Student: How does a nanobody grip a surface where greasy side chains lie among charges and exposed backbone? Covering the former is favorable, but burying polar groups without a partner costs energy. That is the problem posed by this site on a YokE-like PH domain-containing protein from Lachnospiraceae.

The target sequence is: MLTEEKLENLILKYDIPYNHNIALARRTTGREWVLPDTLENVKEFEKAEYFYVCFSEQGICIFPALENWNSGEPLVFGWKQITGFEVKKGWFTENDLRLSSGKVRLRLKLVKKMANNSWVRENMIFLDSVNYYRR

The starting nanobody is: QVQLVESGGGLVQSGDSLRLSCTASGRDFSNFRMGWYRQAPGKRRELVADITSSGITDYADSVKGRFTISRDNTKDTVYLQMNSLKPEDTAVYYCNAFNWFERANYWGKGTQVTVSS

A model of the two together, with the target as the first chain:
């Protein structure tokens, strides 16, 4: 897991300022993903169990949470390109995220808290309060 | 309509300095990555320097230590200070503005920089 400081520096490379706007997510078991045809780092996305999901006024950016990931492109979706977005309250530990953009389909569990990573809970509280920047 | 307009090019001697400016208009550029590319005769266009909306800079190895990129978001303007110019720096210099979420990629028409020995 990257530190909060390293996550802040990561999203700044994509012109996104940090303001508690990064969620930790895991792949929803038993739900197929449809990734963009143009994604060059498909193997990293298929390999990863966890993801950093960055929300912003411009859109959503998704990074695989891999130990040595420091290259390749994240998934980037502008709000105008997103055709479906839903966050449903799940069990006490997770919320369900459904995201679609054209042919792209993603199903994720947004983690509400994680031991030794207090930013996860803090950020989910913030994101809930701003409805994930959903317009 | 979106415009990027470069200025500050010219003919100078080896060792001289020049300052390029690029003013962007026609939309809000506050969230754009802005940068400078150059193309010498017979060569491909190459990155010289870029700067994120938050001010993080990156430079080509060939110009590091000699060139400085900066921006003024209140004027939608990006600058390239070029010191210790060499004949190898002779090229057309192009301004670029890029946004990840819009996949928007705008180019200026370029300004000629010629460095004589």
């Amino acid at each position: 897991m990257l530190t909060e400081e390293k996550l802040e520096n990561l999203i700044l490379k994509y012109d996104i300022p940090y303001n508690h706007n990064i969620a930790l997510a895991r792949r929803t078991t038993g739900r197929e993903w449809v990734l963009p045809d143009t994604l060059e780092n498909v193997k990293e996305f298929e390999k990863a169990e966890y993801f950093y999901v960055c929300f912003s006024e411009q859109g959503i950016c998704i990074f695989p949470a891999l130990e040595n990931w420091n290259s390749g492109e994240p998934l980037v979706f502008g709000w105008k390109q997103i055709t479906g977005f839903e966050v449903k309250k799940g069990w006490f530990t997770e919320n369900d995220l459904r995201l679609s953009s054209g042919k792209v389909r993603l199903r994720l569990k947004l983690v509400k808290k994680m031991a030794n990573n207090s930013w996860v809970r803090e950020n989910m509280i913030f994101l809930d309060s701003v409805n994930y920047y959903r317009r | 309509q979106v415009q990027l307009v470069e200025s500050g090019g010219g003919l100078v001697q080896s060792g001289d300095s020049l300052r390029l400016s690029c003013t962007a208009s026609g939309r809000d550029f506050s969230n754009f990555r802005m940068g400078w590319y150059r193309q010498a005769p017979g060569k491909r266009r190459e990155l010289v320097a870029d700067i994120t909306s938050s001010g993080i800079t990156d430079y080509a190895d060939s110009v590091k230590g000699r060139f400085t990129i900066s921006r003024d978001n209140t004027k939608d303007t990006v600058y390239l200070q070029m010191n210790s110019l060499k004949p190898e720096d002779t090229a057309v210099y192009y301004c670029n503005a890029f946004n990840w979420f819009e996949r928007a990629n705008y180019w200026g028409k370029g300004t000629q920089v010629t460095v004589s020995s």

Tutor: All structures and binding effects here are predictions from computer-built interfaces, not measurements. Numbering runs sequentially along each chain, without an antibody scheme.

The binder's CDR1 and CDR2 meet the target around Leu12 to Asp15, where a helix runs into a loop. CDR3 reaches from there to Gln58 and nearby strands. Each mutant is compared with the incumbent, the best design so far.

Student: What does Ser53→Gly do in the binder's CDR2?

Tutor: The mutant ranks about the same, so the starting design stays. Ser53 hydrogen-bonds through its backbone to target Asp15, whereas glycine only grazes that residue. The bond may add little in this setting.

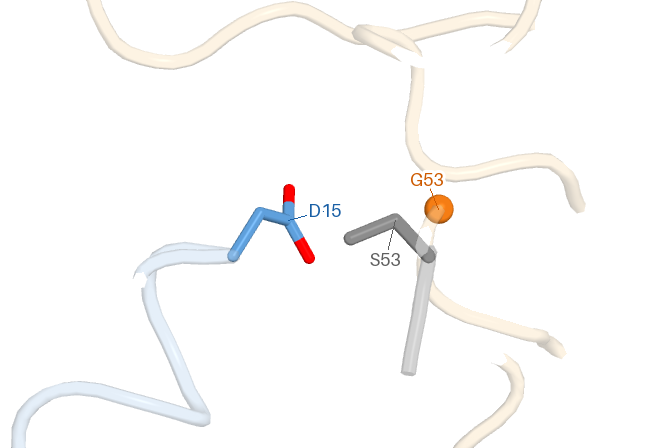
Ser53→Gly beside target Asp15, with the old side chain gray, the new one orange and target residues blue. The close-ups each come from a single predicted structure, whose polar contacts are dashed; only those that persist from model to model count as bonds in the text.

Student: And Arg33→Tyr in CDR1?

Tutor: The modelled interaction gets much weaker. Arg33 donates a hydrogen bond to the backbone of target Lys13, and with tyrosine no reliable binding pose emerges. A broad, rigid ring may not fit where a flexible chain does.

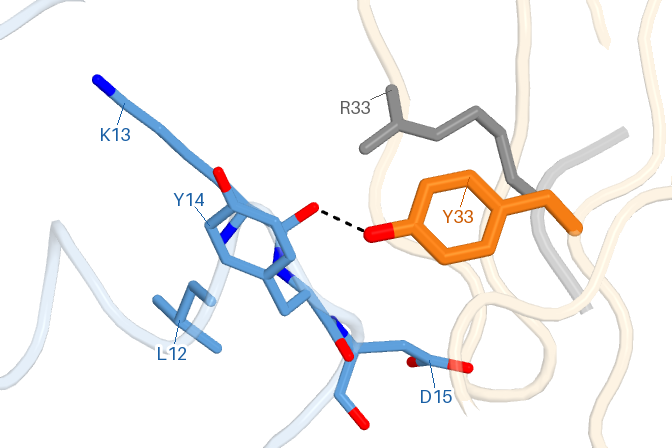
Arg33→Tyr with target Leu12, Lys13, Tyr14 and Asp15.

Student: What about Ile56→Val in CDR2 together with Trp100→Ile in CDR3?

Tutor: That pair ranks worse. Binder Ile56 rests against target Leu12, while the shorter valine makes no consistent contact. Trp100 lies against target Tyr14 and hydrogen-bonds to Asp15; isoleucine, lacking both the ring and its NH, touches target Val76 instead. Either substitution could be responsible.

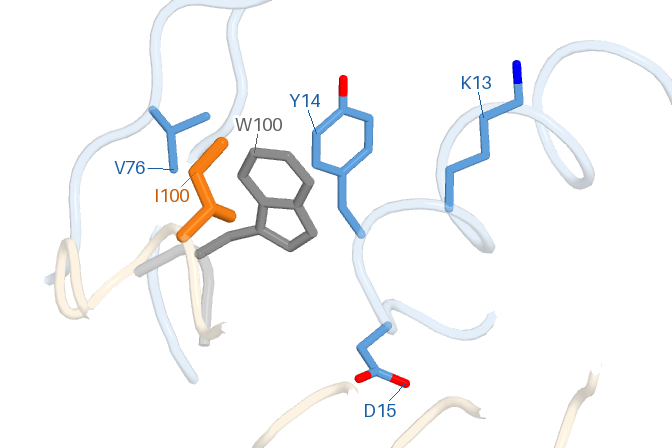
Trp100→Ile with target Lys13, Tyr14, Asp15 and Val76.

Student: How does Phe101→Leu fare in CDR3?

Tutor: It is predicted to bind far more weakly. The phenyl ring nestles among target Ile16, Gln58, Gly59, Ile60, Val76 and Gly78, but the leucine mutant cannot be placed with confidence. Glycines leave backbone exposed, and a flat ring probably covers it better than a branched chain.

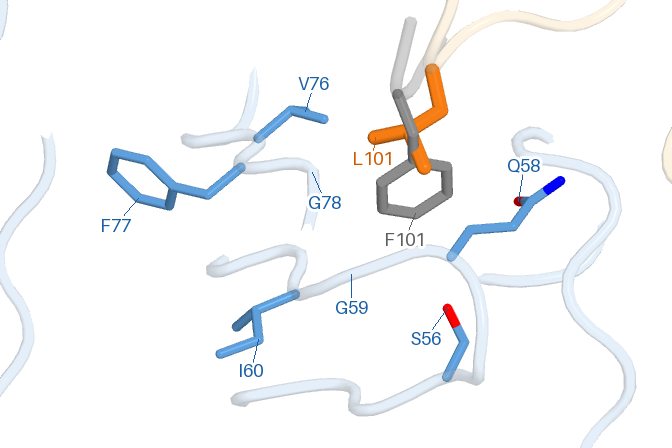
Phe101→Leu with target Ser56, Gln58, Gly59, Ile60, Val76, Phe77 and Gly78.

Student: Suppose Asn31→Asp in CDR1 comes with Asn99→His in CDR3?

Tutor: Together they are predicted to destabilize the complex greatly. Both asparagines meet target Gln58, Asn31 by packing and Asn99 by a hydrogen bond, and the mutant has no dependable pose. The added charge or the bulkier ring could be disruptive, but their effects cannot be separated.

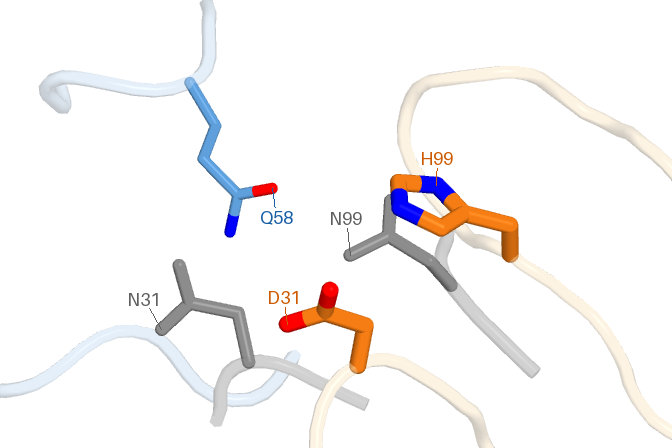
Asn31→Asp and Asn99→His beside target Gln58.

Student: What happens with Ser54→Arg in CDR2 and Phe101→Asn?

Tutor: This mutant ranks far worse, and its placement is uncertain. Ser54 only brushes target Leu12, so there is little contact to lose there. A small polar amide in place of the well-packed Phe101 is the likelier cause, though arginine may contribute.

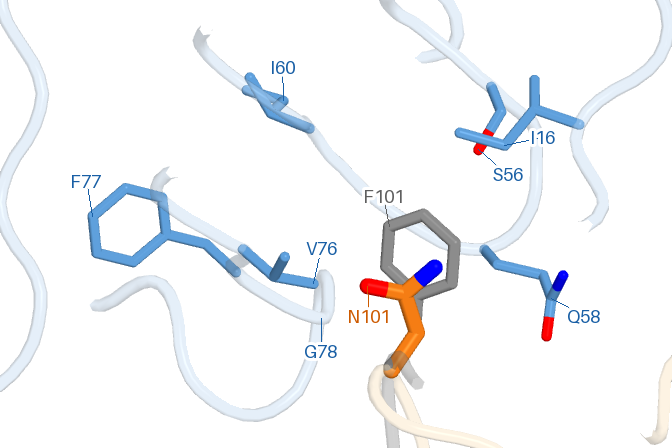
Phe101→Asn, overlaid on the earlier pose, with target residues including Ile16, Gln58 and Val76.

Student: And Ser54→Phe with Arg103→Lys in CDR3?

Tutor: The modelled interaction gets stronger, and this mutant becomes the incumbent. Phe54 spreads over target Leu12, Asp15, Ile16 and Pro17, a largely nonpolar patch that serine hardly reaches. Lys103 hydrogen-bonds to the backbone of target Val76, whereas arginine has no lasting contact. Both plausibly help, and both carry forward.

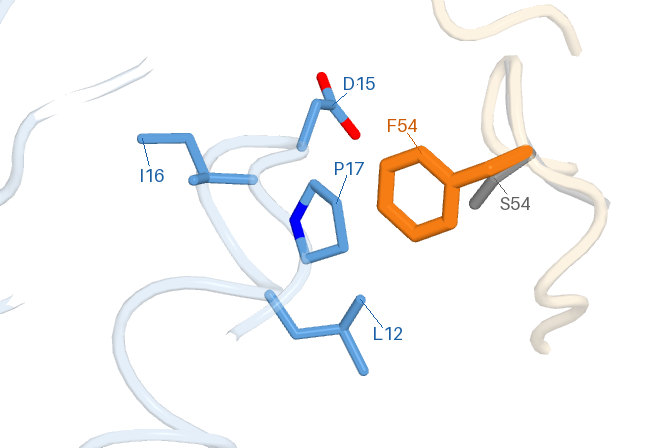
Ser54→Phe with target Leu12, Asp15, Ile16 and Pro17, the old binder overlaid on the new pose.

Student: On that background, what do Arg33→Tyr and Phe101→Asn do?

Tutor: Binding is predicted to be much weaker, with no trustworthy pose. In this incumbent, Arg33 hydrogen-bonds to the backbone of target Leu12 and forms a salt bridge with Asp15, while Phe101 also reaches target Cys61. Tyrosine cannot make that salt bridge, and asparagine cannot supply the ring's packing, so either may be enough.

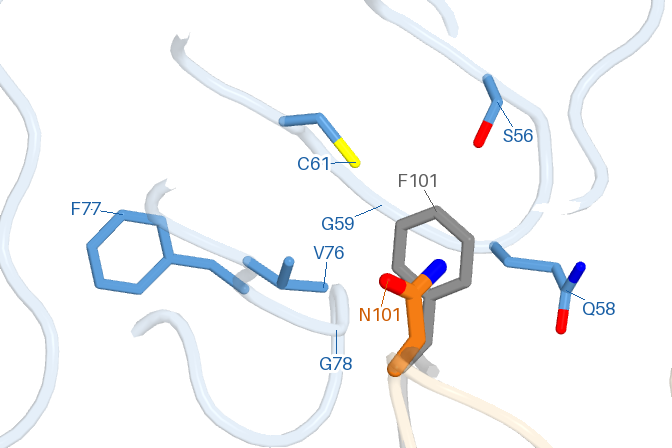
Phe101→Asn, overlaid on the earlier pose, with target residues including Gln58, Cys61 and Val76.

Student: How about Ile56→Asn with Phe101→Gln?

Tutor: The modelled interaction weakens sharply, and no convincing pose remains. Binder Ile56 has no regular contact in this incumbent, which points suspicion at position 101. Glutamine is longer than asparagine but still offers a polar tip to target Ile16, Ile60 and Val76.

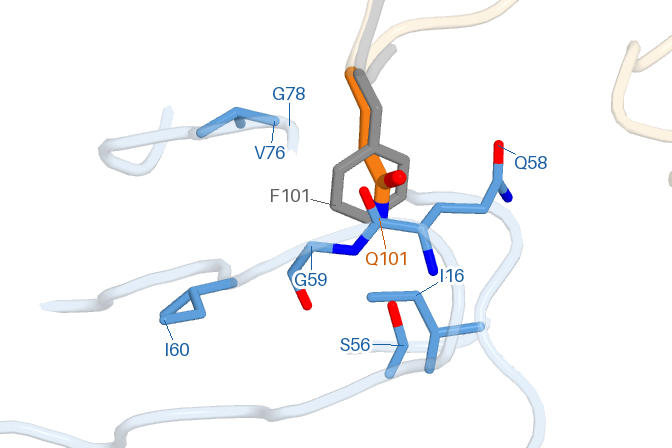
Phe101→Gln, overlaid on the earlier pose, with target residues including Ile16, Ile60 and Val76.

Student: What does Asn99→Ile do alone?

Tutor: It is predicted to bind more weakly. Isoleucine cannot keep the hydrogen bond to target Gln58 and finds no stable substitute. Elsewhere, binder Asn31 leaves Gln58 and Arg33 loses its packing and salt bridge with Asp15. Binder Thr52 gains contact with target Lys13, and Ser53 gains hydrogen bonds to Asp15, but these apparently do not compensate.

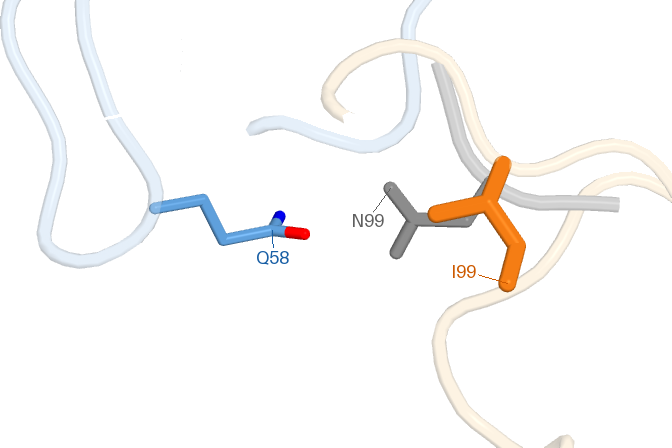
Asn99→Ile beside target Gln58.

Student: And Phe101→Leu, now that Phe54 and Lys103 are present?

Tutor: It ranks far worse here too. The ring's packing from target Ile16 across to Gly78 gives way to an unresolved pose. The added contacts do not rescue leucine, suggesting that hydrophobicity alone is insufficient at 101.

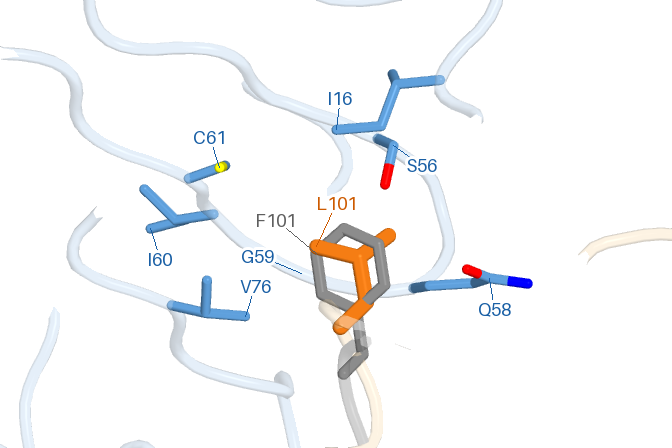
Phe101→Leu with target residues including Ile16, Ile60, Cys61 and Val76.

Student: What follows from Phe54→Lys with Phe101→Asn?

Tutor: A large destabilization of the complex is predicted, with no credible pose. The binder loses one ring over target Leu12 and Pro17 and another against Val76 and Gly78. Lysine could in principle pair with target Asp15, but nothing here shows that it does.

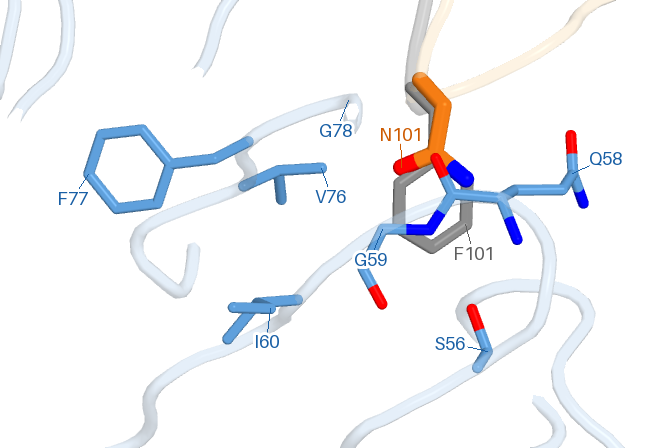
Phe101→Asn, overlaid on the earlier pose, with target residues including Gln58, Val76 and Gly78.

Student: What about Arg33→Thr with Ile56→Val?

Tutor: This mutant is predicted to bind more tightly and takes over as incumbent. Arginine's salt bridge to target Asp15 and bond to the Leu12 backbone go, but Thr33 hydrogen-bonds to Asp15 through both backbone and side chain. Val56 packs against target Leu12 and Lys13, where isoleucine makes no steady contact.

Binder Thr52 now bonds to the Leu12 backbone and touches Lys13, and the Ser53 backbone bonds to Asp15, although Trp100 loses a bond to the Lys13 backbone. Smaller residues may let CDR2 settle closer, but neither substitution can take sole credit.

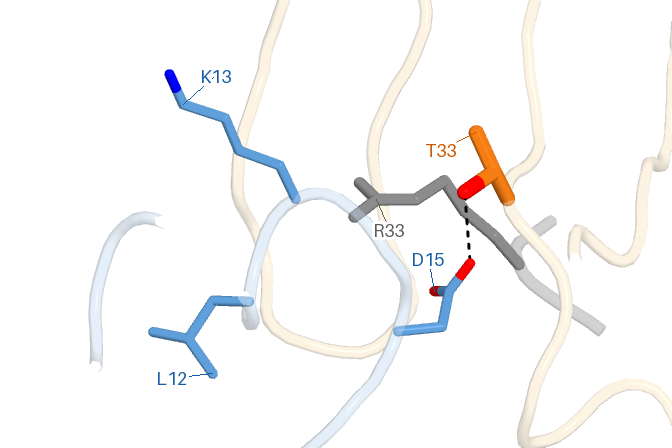
Arg33→Thr with target Leu12, Lys13 and Asp15.

Student: And Phe54→Val with Phe101→Gln?

Tutor: The mutant ranks much worse and lacks a reliable pose. Valine is probably too short to span target Leu12 through Pro17. Phe101, whose backbone now also bonds to target Gln81, again gives up its ring, so the cost of valine itself is unknown.

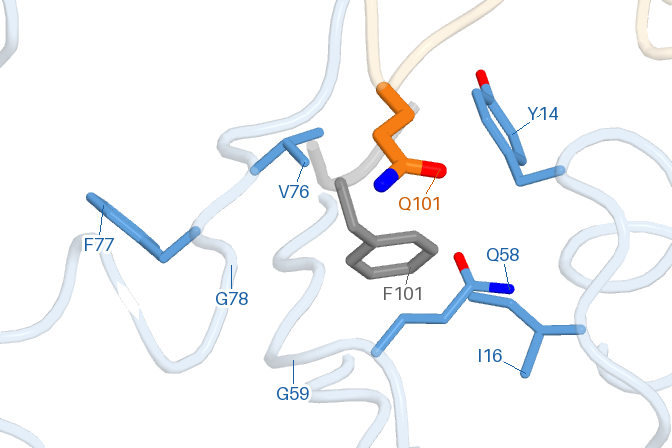
Phe101→Gln with target residues including Tyr14, Ile16, Gln58 and Val76.

Student: What does Thr52→Ser do in CDR2?

Tutor: It is predicted to stabilize the complex, making this the new incumbent. Both residues hydrogen-bond to the backbone of target Leu12 and lie against Lys13, so the contacts do not explain the gain. Losing a methyl group might ease crowding.

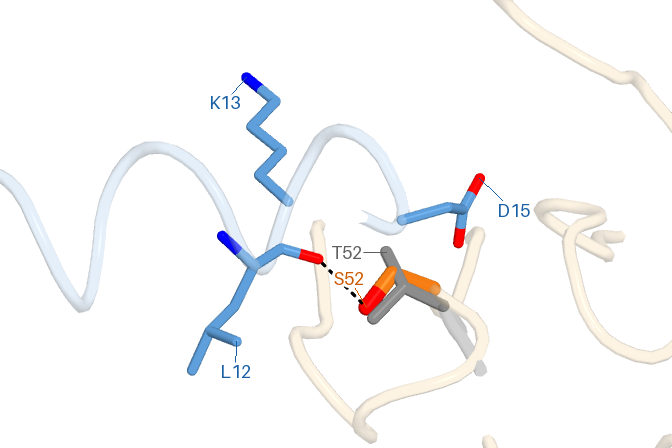
Thr52→Ser with target Leu12, Lys13 and Asp15.

Student: How do Ser52→Ile and Phe101→Met fare?

Tutor: The modelled interaction becomes far weaker, and the binder has no well-defined placement. Isoleucine brings bulk and no hydroxyl to the spot beside target Leu12. Methionine is nonpolar but lacks the flat face that Phe101 presents to target Gly59 and Gly78. Both could matter.

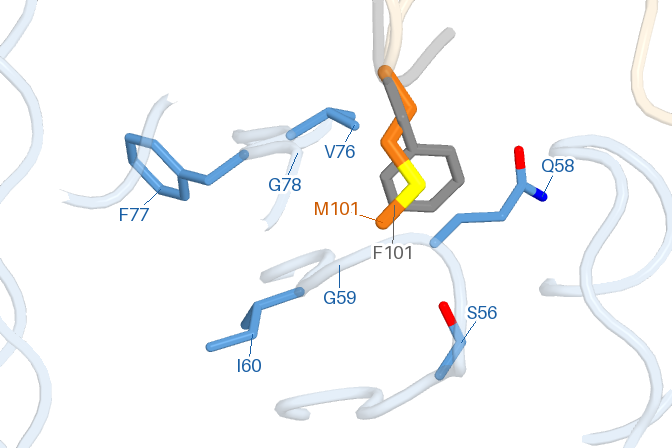
Phe101→Met, overlaid on the earlier pose, with target residues including Gly59, Val76 and Gly78.

Student: And Phe32→Ile in CDR1?

Tutor: Predicted binding is essentially unchanged, so the incumbent stays. Either residue merely skims target Asp15. The hydrogen bond to target Gln58 passes from binder Asn99 to Asn31, perhaps an even trade.

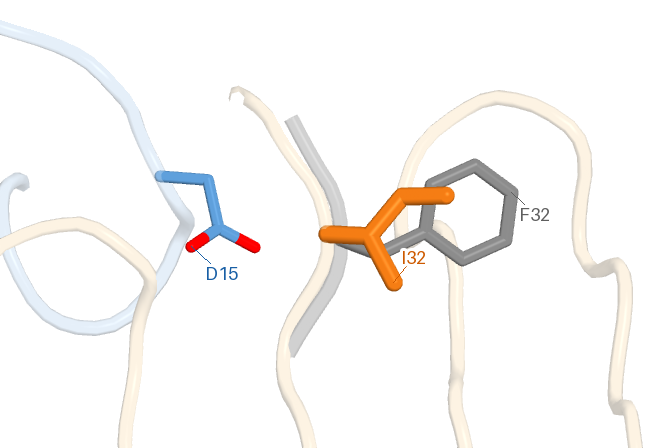
Phe32→Ile beside target Asp15.

Student: Which design is best overall?

Tutor: The one carrying Arg33→Thr, Thr52→Ser, Ser54→Phe, Ile56→Val and Arg103→Lys. It ranks far better than the start, and its interface is predicted with confidence.

Its sequence is: QVQLVESGGGLVQSGDSLRLSCTASGRDFSNFTMGWYRQAPGKRRELVADISSFGVTDYADSVKGRFTISRDNTKDTVYLQMNSLKPEDTAVYYCNAFNWFEKANYWGKGTQVTVSS

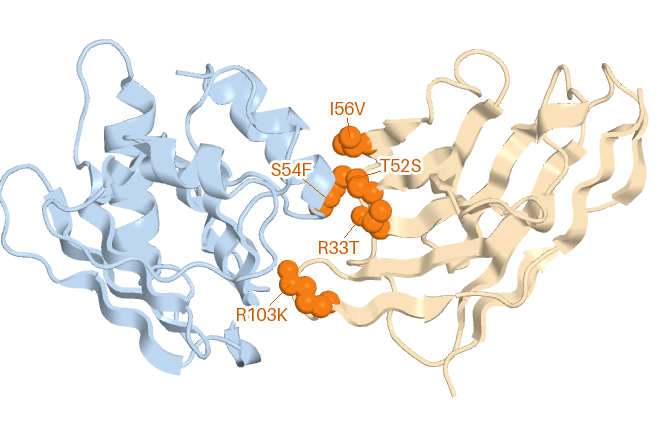
The final complex, with the target pale blue, the binder pale orange and side chains that differ from the start as orange spheres.

Student: So what does this target want from a binder?

Tutor: The predictions favor two aromatic anchors. The clearest is binder Phe101, against target Ile16, Gln58, Gly59, Val76 and Gly78. Every mutant lacking it ranks far worse, though only leucine appears alone. The other is Phe54, over target Leu12, Ile16 and Pro17, whose benefit cannot be separated from that of Lys103 bonding to the Val76 backbone.

Around these, they favor compact side chains: binder Thr33 and Ser53 hydrogen-bonding to target Asp15, Ser52 to the Leu12 backbone, and Val56 packing against Leu12 and Lys13. They also support keeping binder Asn31 and Asn99 beside target Gln58, and Trp100 against Tyr14 and Glu73. Position 32 tolerates isoleucine, and 53 accepts glycine in the starting design.

What they disfavor is tyrosine at 33, isoleucine in place of the hydrogen-bonding amide at 99 and, above all, losing the aromatic ring at 101.